# Sequence changes in a minibinder for an AbiEi family antitoxin domain

The target is a type IV toxin-antitoxin system AbiEi family antitoxin domain-containing protein from Eubacteriales.

Target sequence: MISNDELCNAFAKKKGILQTYELYDLGLSKYEIKNLLQADVLERIMKGYFKLAAKDFTEAELIQRLYPDSVICMDSALFYYGYSDRTPIEWYLAVDKDISKARFNIDYPQIKPYYLEPYLLKLGVENGLFEQLHLKIFSRDRVICDCLFYEMKMDIEIFNKAILNYIKDPQKNISKLMEYAKVRKVEKKVYNKIGTWL

Starting binder: MREAGYVKEAYRRYKDSPFAPETIRLLARAAAAEDAEEFVRIMEELLAYAAEHGGEDDPFFNGPVFKRQEHLYRRLKRELA

This is the structural model for those sequences.
């Protein structure tokens, strides 16, 4: 059994998260890992991923560590830009369509994944500031195109407020909106929902 | 521990649960807690309610609102110990 100091150092070298195989490489058995979980020395983040129980990550740190290639989208991006006043309960992440769905079977923080083709994941991406961390986020104009695309699956109150706030936003970029609307095939919806207010 | 919008979202999502009157009431009390000790006590009440009434499989107790609060509860309990 390795010492507590050796275990802490191993986690520190990996920015606070180790996978099951890395615990085995340290010489821990399945029973020792189970005992450490029961003793509240280790905490399981999700299947195959562990942290020290005493290590306190912010949610943004966990998103950065667990989902570095994701892009913040939909309700999370709407709240970031002030287009929604509904505090997101899950993290809304756009992810590669081929990522394993098991990656999102996590108790905390909970994720609402949106599976996208790679060309859509690269379109209209910016850096956002979350709890002093930079995370990838879709731009104001891109997120509105996604809301138009997903209109029928969104809470209608959130959707309507987002459209209204976008129309009023002097920082919107109509040229970019139309560019992204073409790629997302929502040009008619842009005309119908937004064009009458411009 | 402020999160009135969080309580509202729990209500919107879980108001039809048979446990919702008490679980949402306790969640609201936890959101209004003035310190960690009060929050921890209220969360222990919520967990005891779930155990007493067999609610642990209810979508509320497996959903994001509860899981976020449970994570905070575990952290604060460790800090207070």
């Amino acid at each position: 059994m390795i010492s507590n100091d050796e275990l802490c150092n191993a986690f520190a070298k990996k920015k606070g998260i180790l996978q099951t195989y890395e615990l085995y490489d340290l010489g821990l058995s399945k029973y020792e890992i189970k005992n450490l979980l029961q003793a509240d020395v280790l905490e399981r983040i999700m299947k195959g991923y562990f942290k020290l129980a005493a290590k306190d990550f912010t949610e943004a740190e966990l998103i950065q560590r667990l989902y570095p290639d994701s892009v913040i989208c939909m309700d999370s991006a709407l709240f970031y830009y002030g287009y929604s006043d509904r505090t997101p309960i899950e993290w809304y992440l756009a992810v590669d369509k081929d990522i394993s769905k098991a990656r999102f079977n996590i108790d905390y923080p909970q994720i609402k994944p949106y599976y996208l083709e790679p060309y859509l994941l690269k379109l209209g991406v910016e850096n956002g500031l979350f709890e002093q961390l930079h995370l990838k986020i879709f731009s104001r104009d891109r997120v509105i195109c996604d809301c138009l695309f997903y209109e029928m699956k969104m809470d209608i109150e959130i959707f309507n407020k987002a459209i209204l706030n976008y129309i009023k936003d002097p920082q919107k970029n109509i040229s970019k909106l139309m560019e992204y609307a073409k790629v997302r095939k929502v040009e008619k919806k842009v005309y119908n929902k937004i064009g009458t207010w411009l | 521990m402020r999160e009135a919008g969080y309580v509202k979202e729990a209500y919107r999502r879980y108001k039809d649960s048979p446990f919702a009157p008490e679980t949402i009431r306790l969640l609201a009390r936890a959101a209004a807690a003035e310190d960690a000790e009060e929050f921890v006590r209220i969360m222990e009440e919520l967990l005891a309610y779930a155990a007493e009434h067999g609610g642990e499989d209810d979508p509320f107790f497996n959903g994001p609102v509860f899981k976020r609060q449970e994570h905070l509860y575990r952290r604060l309990k460790r800090e207070l110990a």

All structures and effects of changes described here were inferred from computational predictions, not measured.

## Design 1: Glu3 to Asp, Arg12 to Gln, Pro64 to Ile

Predicted affinity decreased sharply, and no reliable binding pose remained. The binder's Pro64, in helix 4, had rested against target Ile89, Glu90 and Gln110. Arg12 had touched target Arg86 despite their like charges, while Glu3 had no steady partner. Replacing the compact, rigid proline may have spoiled the fit, but its effect was not isolated.

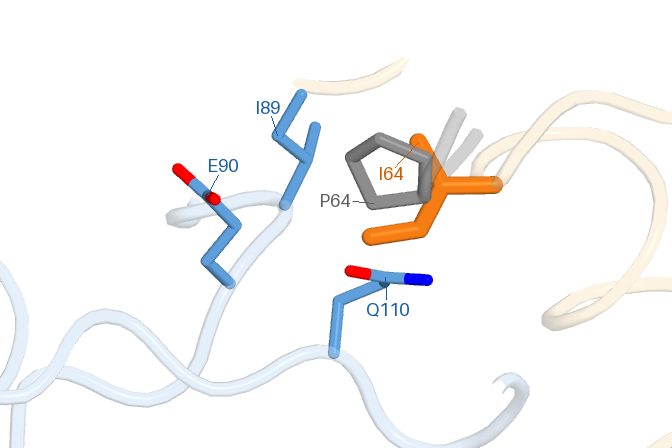
Pro64 to Ile beside target Ile89, Glu90 and Gln110, with the old side chain gray, the new one orange and target residues blue. Here and below, any dashes link polar atoms that lie close in one sampled model; some don't hold up in repeat predictions, and the text doesn't count them.

## Design 2: Glu44 to Asp, Pro64 to Ser, Lys67 to Arg

The modelled interface deteriorated badly, leaving no dependable pose. Binder Glu44 had no steady target contact, and arginine preserved the charge of Lys67, which had leaned on target Asp107. That made Pro64 a suspect again, perhaps because serine lacks its rigid, nonpolar ring.

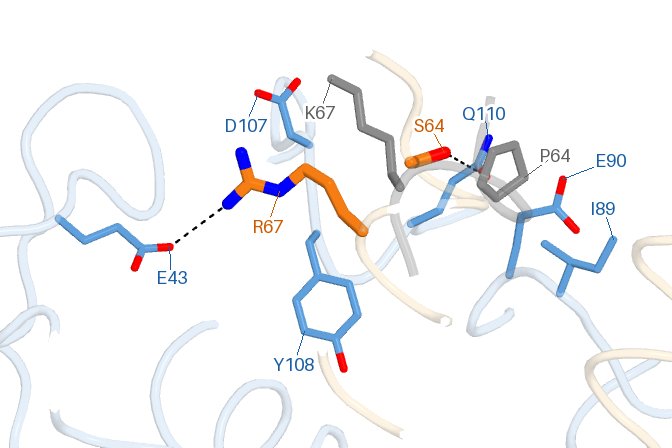
Pro64 to Ser and Lys67 to Arg, with target residues including Ile89, Asp107 and Gln110.

## Design 3: Glu9 to Ile, Pro64 to Val, Arg78 to Gln

These changes were expected to hurt severely, and the binder's placement became uncertain. Besides altering Pro64, they removed the charges behind the salt bridges from binder Glu9 to target Arg86 and from binder Arg78 to target Asp40 and Glu43. Any of these could have contributed.

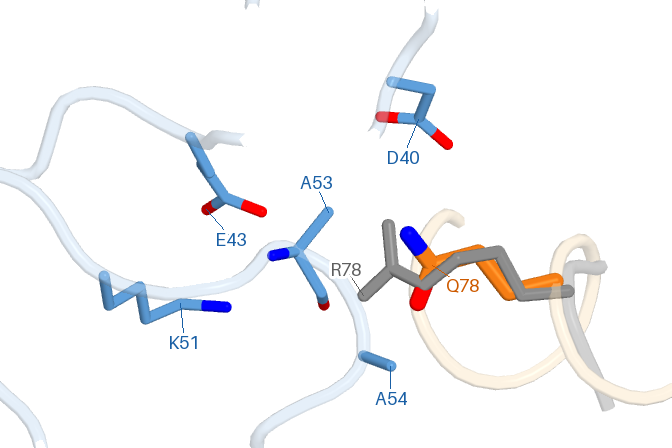
Arg78 to Gln, overlaid on the earlier pose, near target Asp40, Glu43 and Lys51.

## Design 4: Glu3 to Arg, Glu9 to Asp, Lys67 to Thr, Arg75 to Asp

This set was predicted to diminish binding greatly, again without a trustworthy pose. Aspartate at binder position 9 may have been too short to reach target Arg86. Threonine removed a positive charge beside target Asp107, and Asp75 put a negative one where arginine had touched target Asp56. The starting binder remained the template.

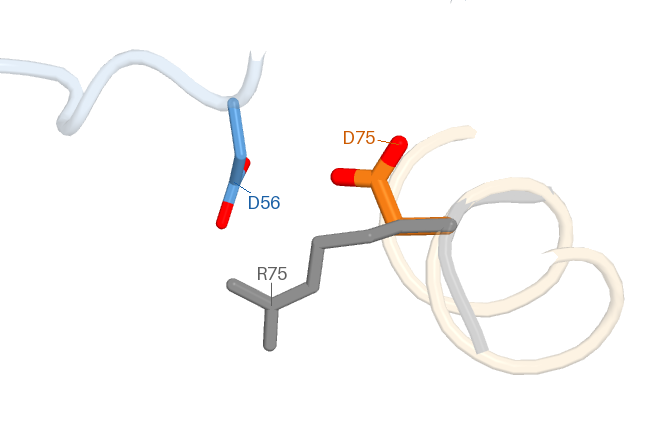
Arg75 to Asp, overlaid on the earlier pose, beside target Asp56.

## Design 5: Gln69 to Met

Predicted affinity increased, and this became the template. Neither side chain at this helix 4 position steadily touched the target, so the effect was probably indirect. Binder Lys67 gained a salt bridge to target Asp107 and contact with Tyr108, and binder Arg78 paired with target Asp56. Meanwhile, binder Asn62 lost its backbone hydrogen bond to target Gln110, and Pro64 lost contact with Ile89 and Glu90. Methionine may have subtly reseated the helix.

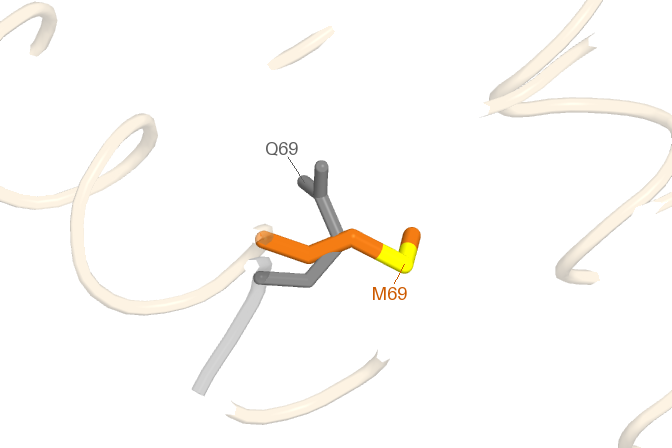
Gln69 to Met, with no target residue near enough to draw.

## Design 6: Lys8 to Arg, Tyr14 to Leu, Ile24 to Leu

The modelled interface deteriorated markedly, although none of these residues in helices 1 and 2 steadily contacted the target before or after. Binder Tyr6 gained contact with target Ile89, while binder Arg68 lost its hydrogen bond to the backbone of target Pro88. Altered packing within the binder is possible, but the contacts hardly explained so large a drop.

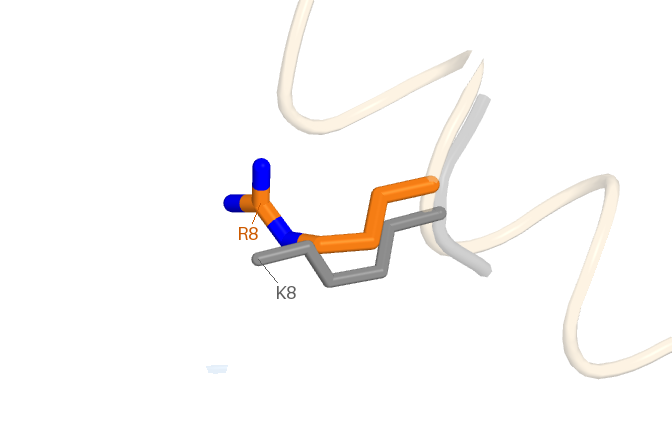
Lys8 to Arg, with no target residue close enough to show.

## Design 7: Glu79 to Arg

Predicted affinity stayed about the same, so the template was kept. Near the end of helix 4, neither residue had a steady target partner. Binder Arg75 picked up contact with target Asp56, and Lys67 lost its salt bridge to target Asp107, with no evident net effect.

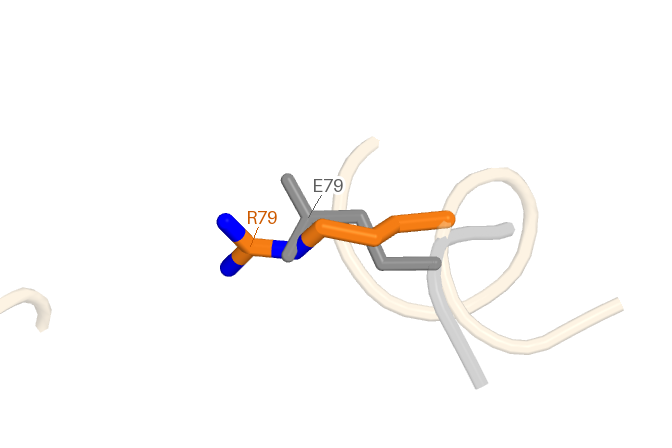
Glu79 to Arg, with no target residue in drawing range.

## Design 8: Glu70 to Lys

This change was expected neither to help nor to hurt, and was not adopted. Position 70 lay in helix 4 without engaging the target, which probably explains why reversing its charge mattered little.

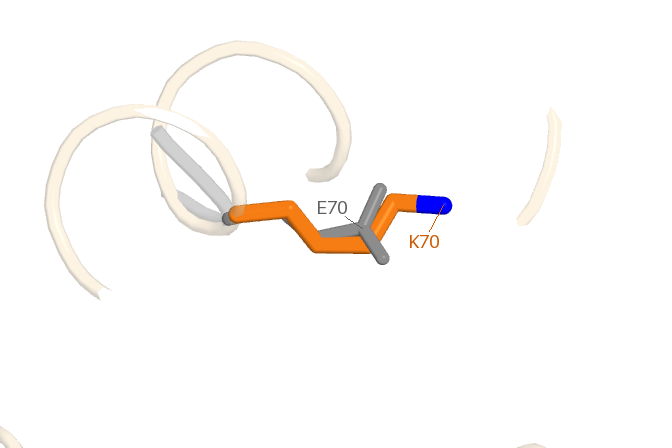
Glu70 to Lys, with no target residues nearby to display.

## Design 9: Arg68 to Leu

Predicted affinity decreased steeply, and no credible pose survived. Binder Arg68 had formed a salt bridge with target Glu59, hydrogen-bonded to the backbone of Pro88 and Ile89, and lain against Tyr108. Leucine offers nonpolar surface but neither charge nor side-chain hydrogen bond donors. As the only change, it singled out Arg68 as a likely anchor.

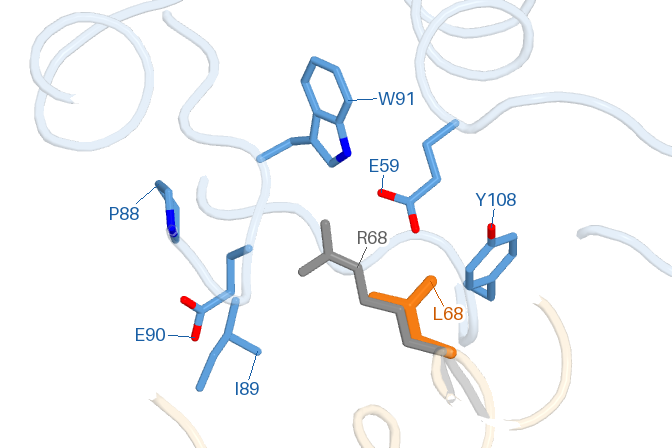
Arg68 to Leu, overlaid on the earlier pose, among target residues including Glu59, Pro88, Ile89 and Tyr108.

## Design 10: Tyr6 to Trp, Asp16 to Asn, Arg75 to Lys

Together these were predicted to boost binding, and all entered the template. In helix 1, Trp6 sat against target Thr87 as tyrosine had, possibly covering it better with its larger ring. Loop position 16 stayed clear of the target. Arg75 had only grazed target Glu131, and Lys75 made no steady contact here. No single change could be credited.

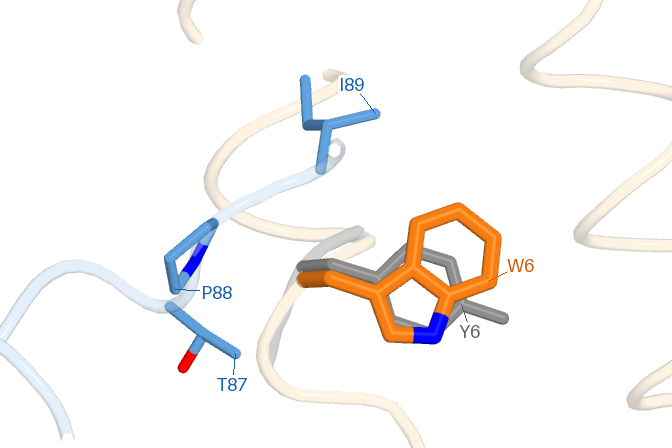
Tyr6 to Trp beside target Thr87, Pro88 and Ile89.

## Design 11: Pro18 to Gly, Glu70 to Lys, Arg78 to Gly, Glu79 to Arg

The modelled interface improved, giving a new template with all four changes. None of the new residues steadily touched the target, and Gly78 gave up the salt bridge to target Asp56, which was apparently dispensable. Lys70 and Arg79 had each been neutral alone on the previous template. The greater positive charge might suit the acidic target surface, or the glycines might have relaxed the binder, but the contacts did not settle this.

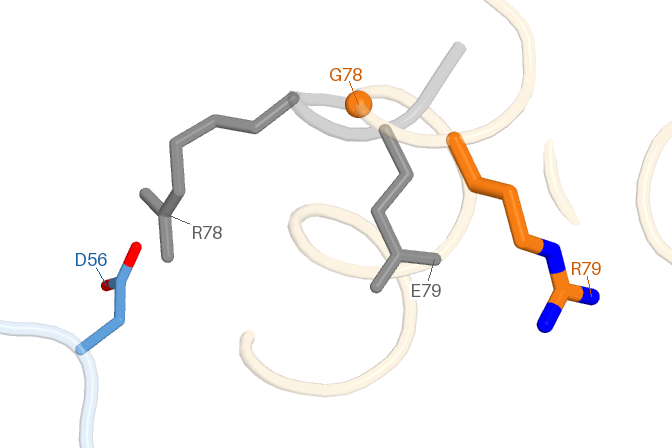
Arg78 to Gly and Glu79 to Arg near target Asp56.

## Design 12: Trp6 to Leu, Arg13 to Asn, Val65 to His, Arg68 to Val

This combination was expected to hurt considerably, and no convincing pose emerged. Losing Arg68 could have sufficed, judging by design 9. Binder Arg13 had also covered target Ile89 and formed a salt bridge with Glu90, which neutral asparagine cannot do. Leu6 shrank the side chain facing target Thr87, while His65 added bulk where valine had just brushed Ile89 and Gln110.

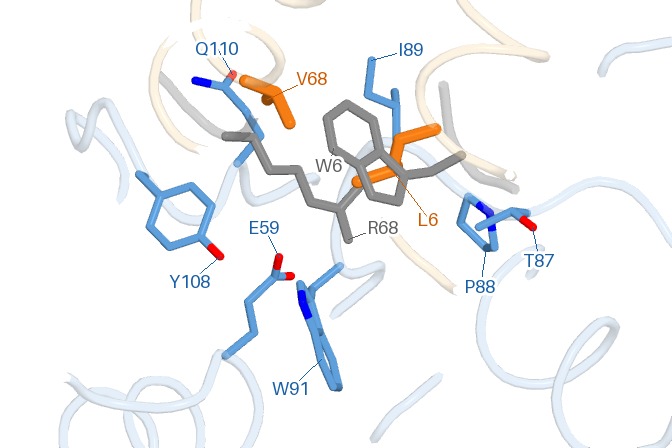
Arg68 to Val and Trp6 to Leu, with target residues including Glu59, Thr87, Ile89 and Tyr108.

## Design 13: Gly5 to Asn

The modelled interface was about as good as before, and the template stood. Like glycine, asparagine only skimmed target Thr87, suggesting spare room at this edge. Binder Glu9 lost its packing against target Arg86 at no apparent cost.

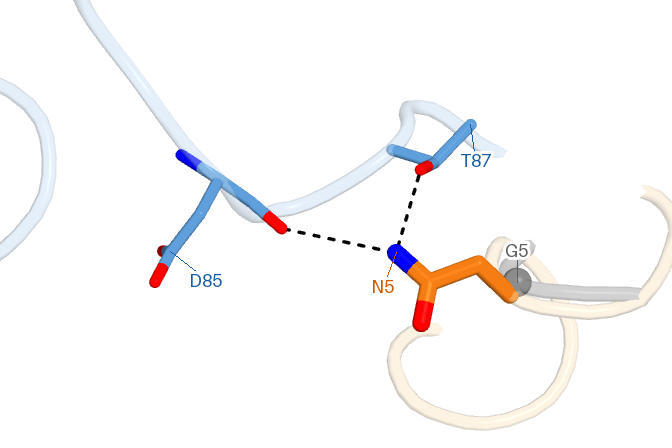
Gly5 to Asn near target Asp85 and Thr87.

## Design 14: Arg13 to Glu, Pro64 to Tyr, Arg68 to Phe

Binding was predicted to diminish drastically, with no well-defined pose. Binder Glu13 would be expected to repel target Glu90, and Phe68 could not reproduce arginine's polar bonds. Tyrosine may also have crowded target Asp107 and Gln110, where Pro64 had nestled. These effects could not be separated.

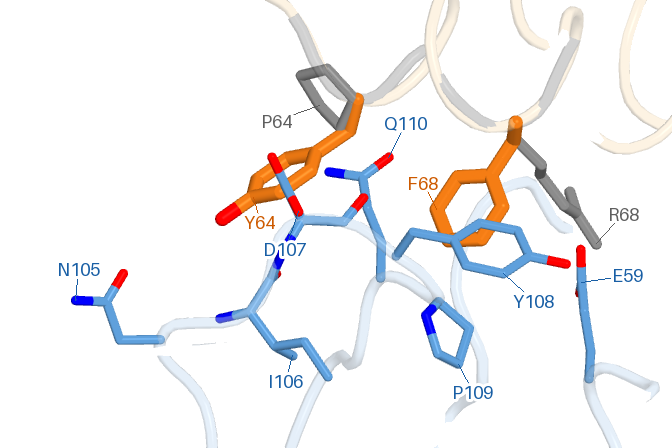
Arg68 to Phe and Pro64 to Tyr, overlaid on the earlier pose, with target residues including Glu59, Asp107, Tyr108 and Gln110.

## Design 15: Lys67 to Asn

Predicted affinity decreased, so the change was not kept. Binder Lys67 had lain along target Asp107 and Tyr108, forming a salt bridge with the aspartate. Asparagine instead hydrogen-bonded to the Asp107 backbone, which apparently did not compensate for the lost length and charge.

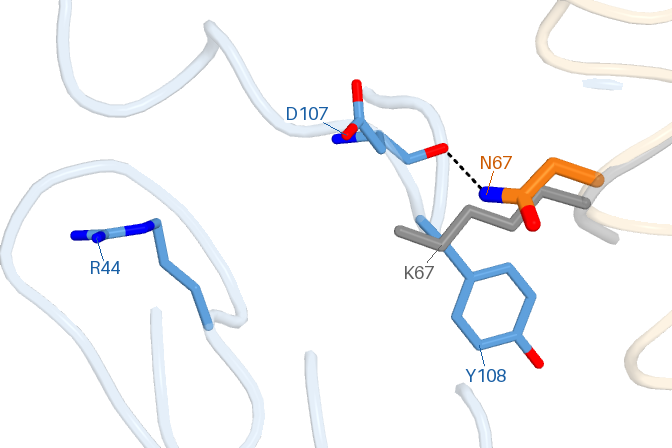
Lys67 to Asn beside target Arg44, Asp107 and Tyr108.

## What this target wants from a binder

Design 11 was the best overall, with a confidently modelled interface and predicted affinity far above the starting binder's.

Final binder: MREAGWVKEAYRRYKNSGFAPETIRLLARAAAAEDAEEFVRIMEELLAYAAEHGGEDDPFFNGPVFKRMKHLYRKLKGRLA

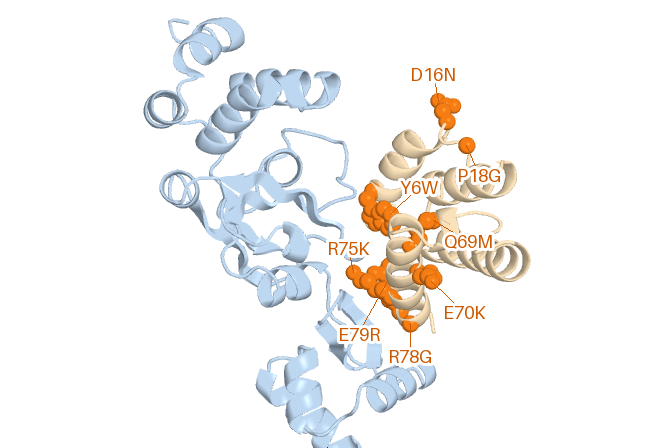
The whole final complex, with the target pale blue, the binder pale orange and side chains that differ from the start as orange spheres.

The predictions favor helices 1 and 4 meeting the target loops at Arg86 to Glu90 and Asp107 to Tyr108. The clearest preferences are in the binder's helix 4: Arg68 to engage target Glu59 and the Pro88 and Ile89 backbone, and long, positive Lys67 against Asp107 and Tyr108. In the final model, binder His71 also contacted Tyr108, and Lys75 paired with target Glu131. Met69 appeared to help indirectly.

In helix 1, the favored arrangement has aromatic Trp6 on target Thr87, acidic Glu9 at Arg86, basic Arg13 at Glu90 and small Ala10 against Ile89, though none was tested alone. Binder positions 5, 70, 78 and 79 appeared more forgiving.

The predictions argue against hydrophobic replacements for Arg68 or a short, neutral residue at 67. Pro64 is also safest kept, since every design replacing it lost its pose, albeit always alongside other changes. Even changes away from the interface need care, as design 6 showed.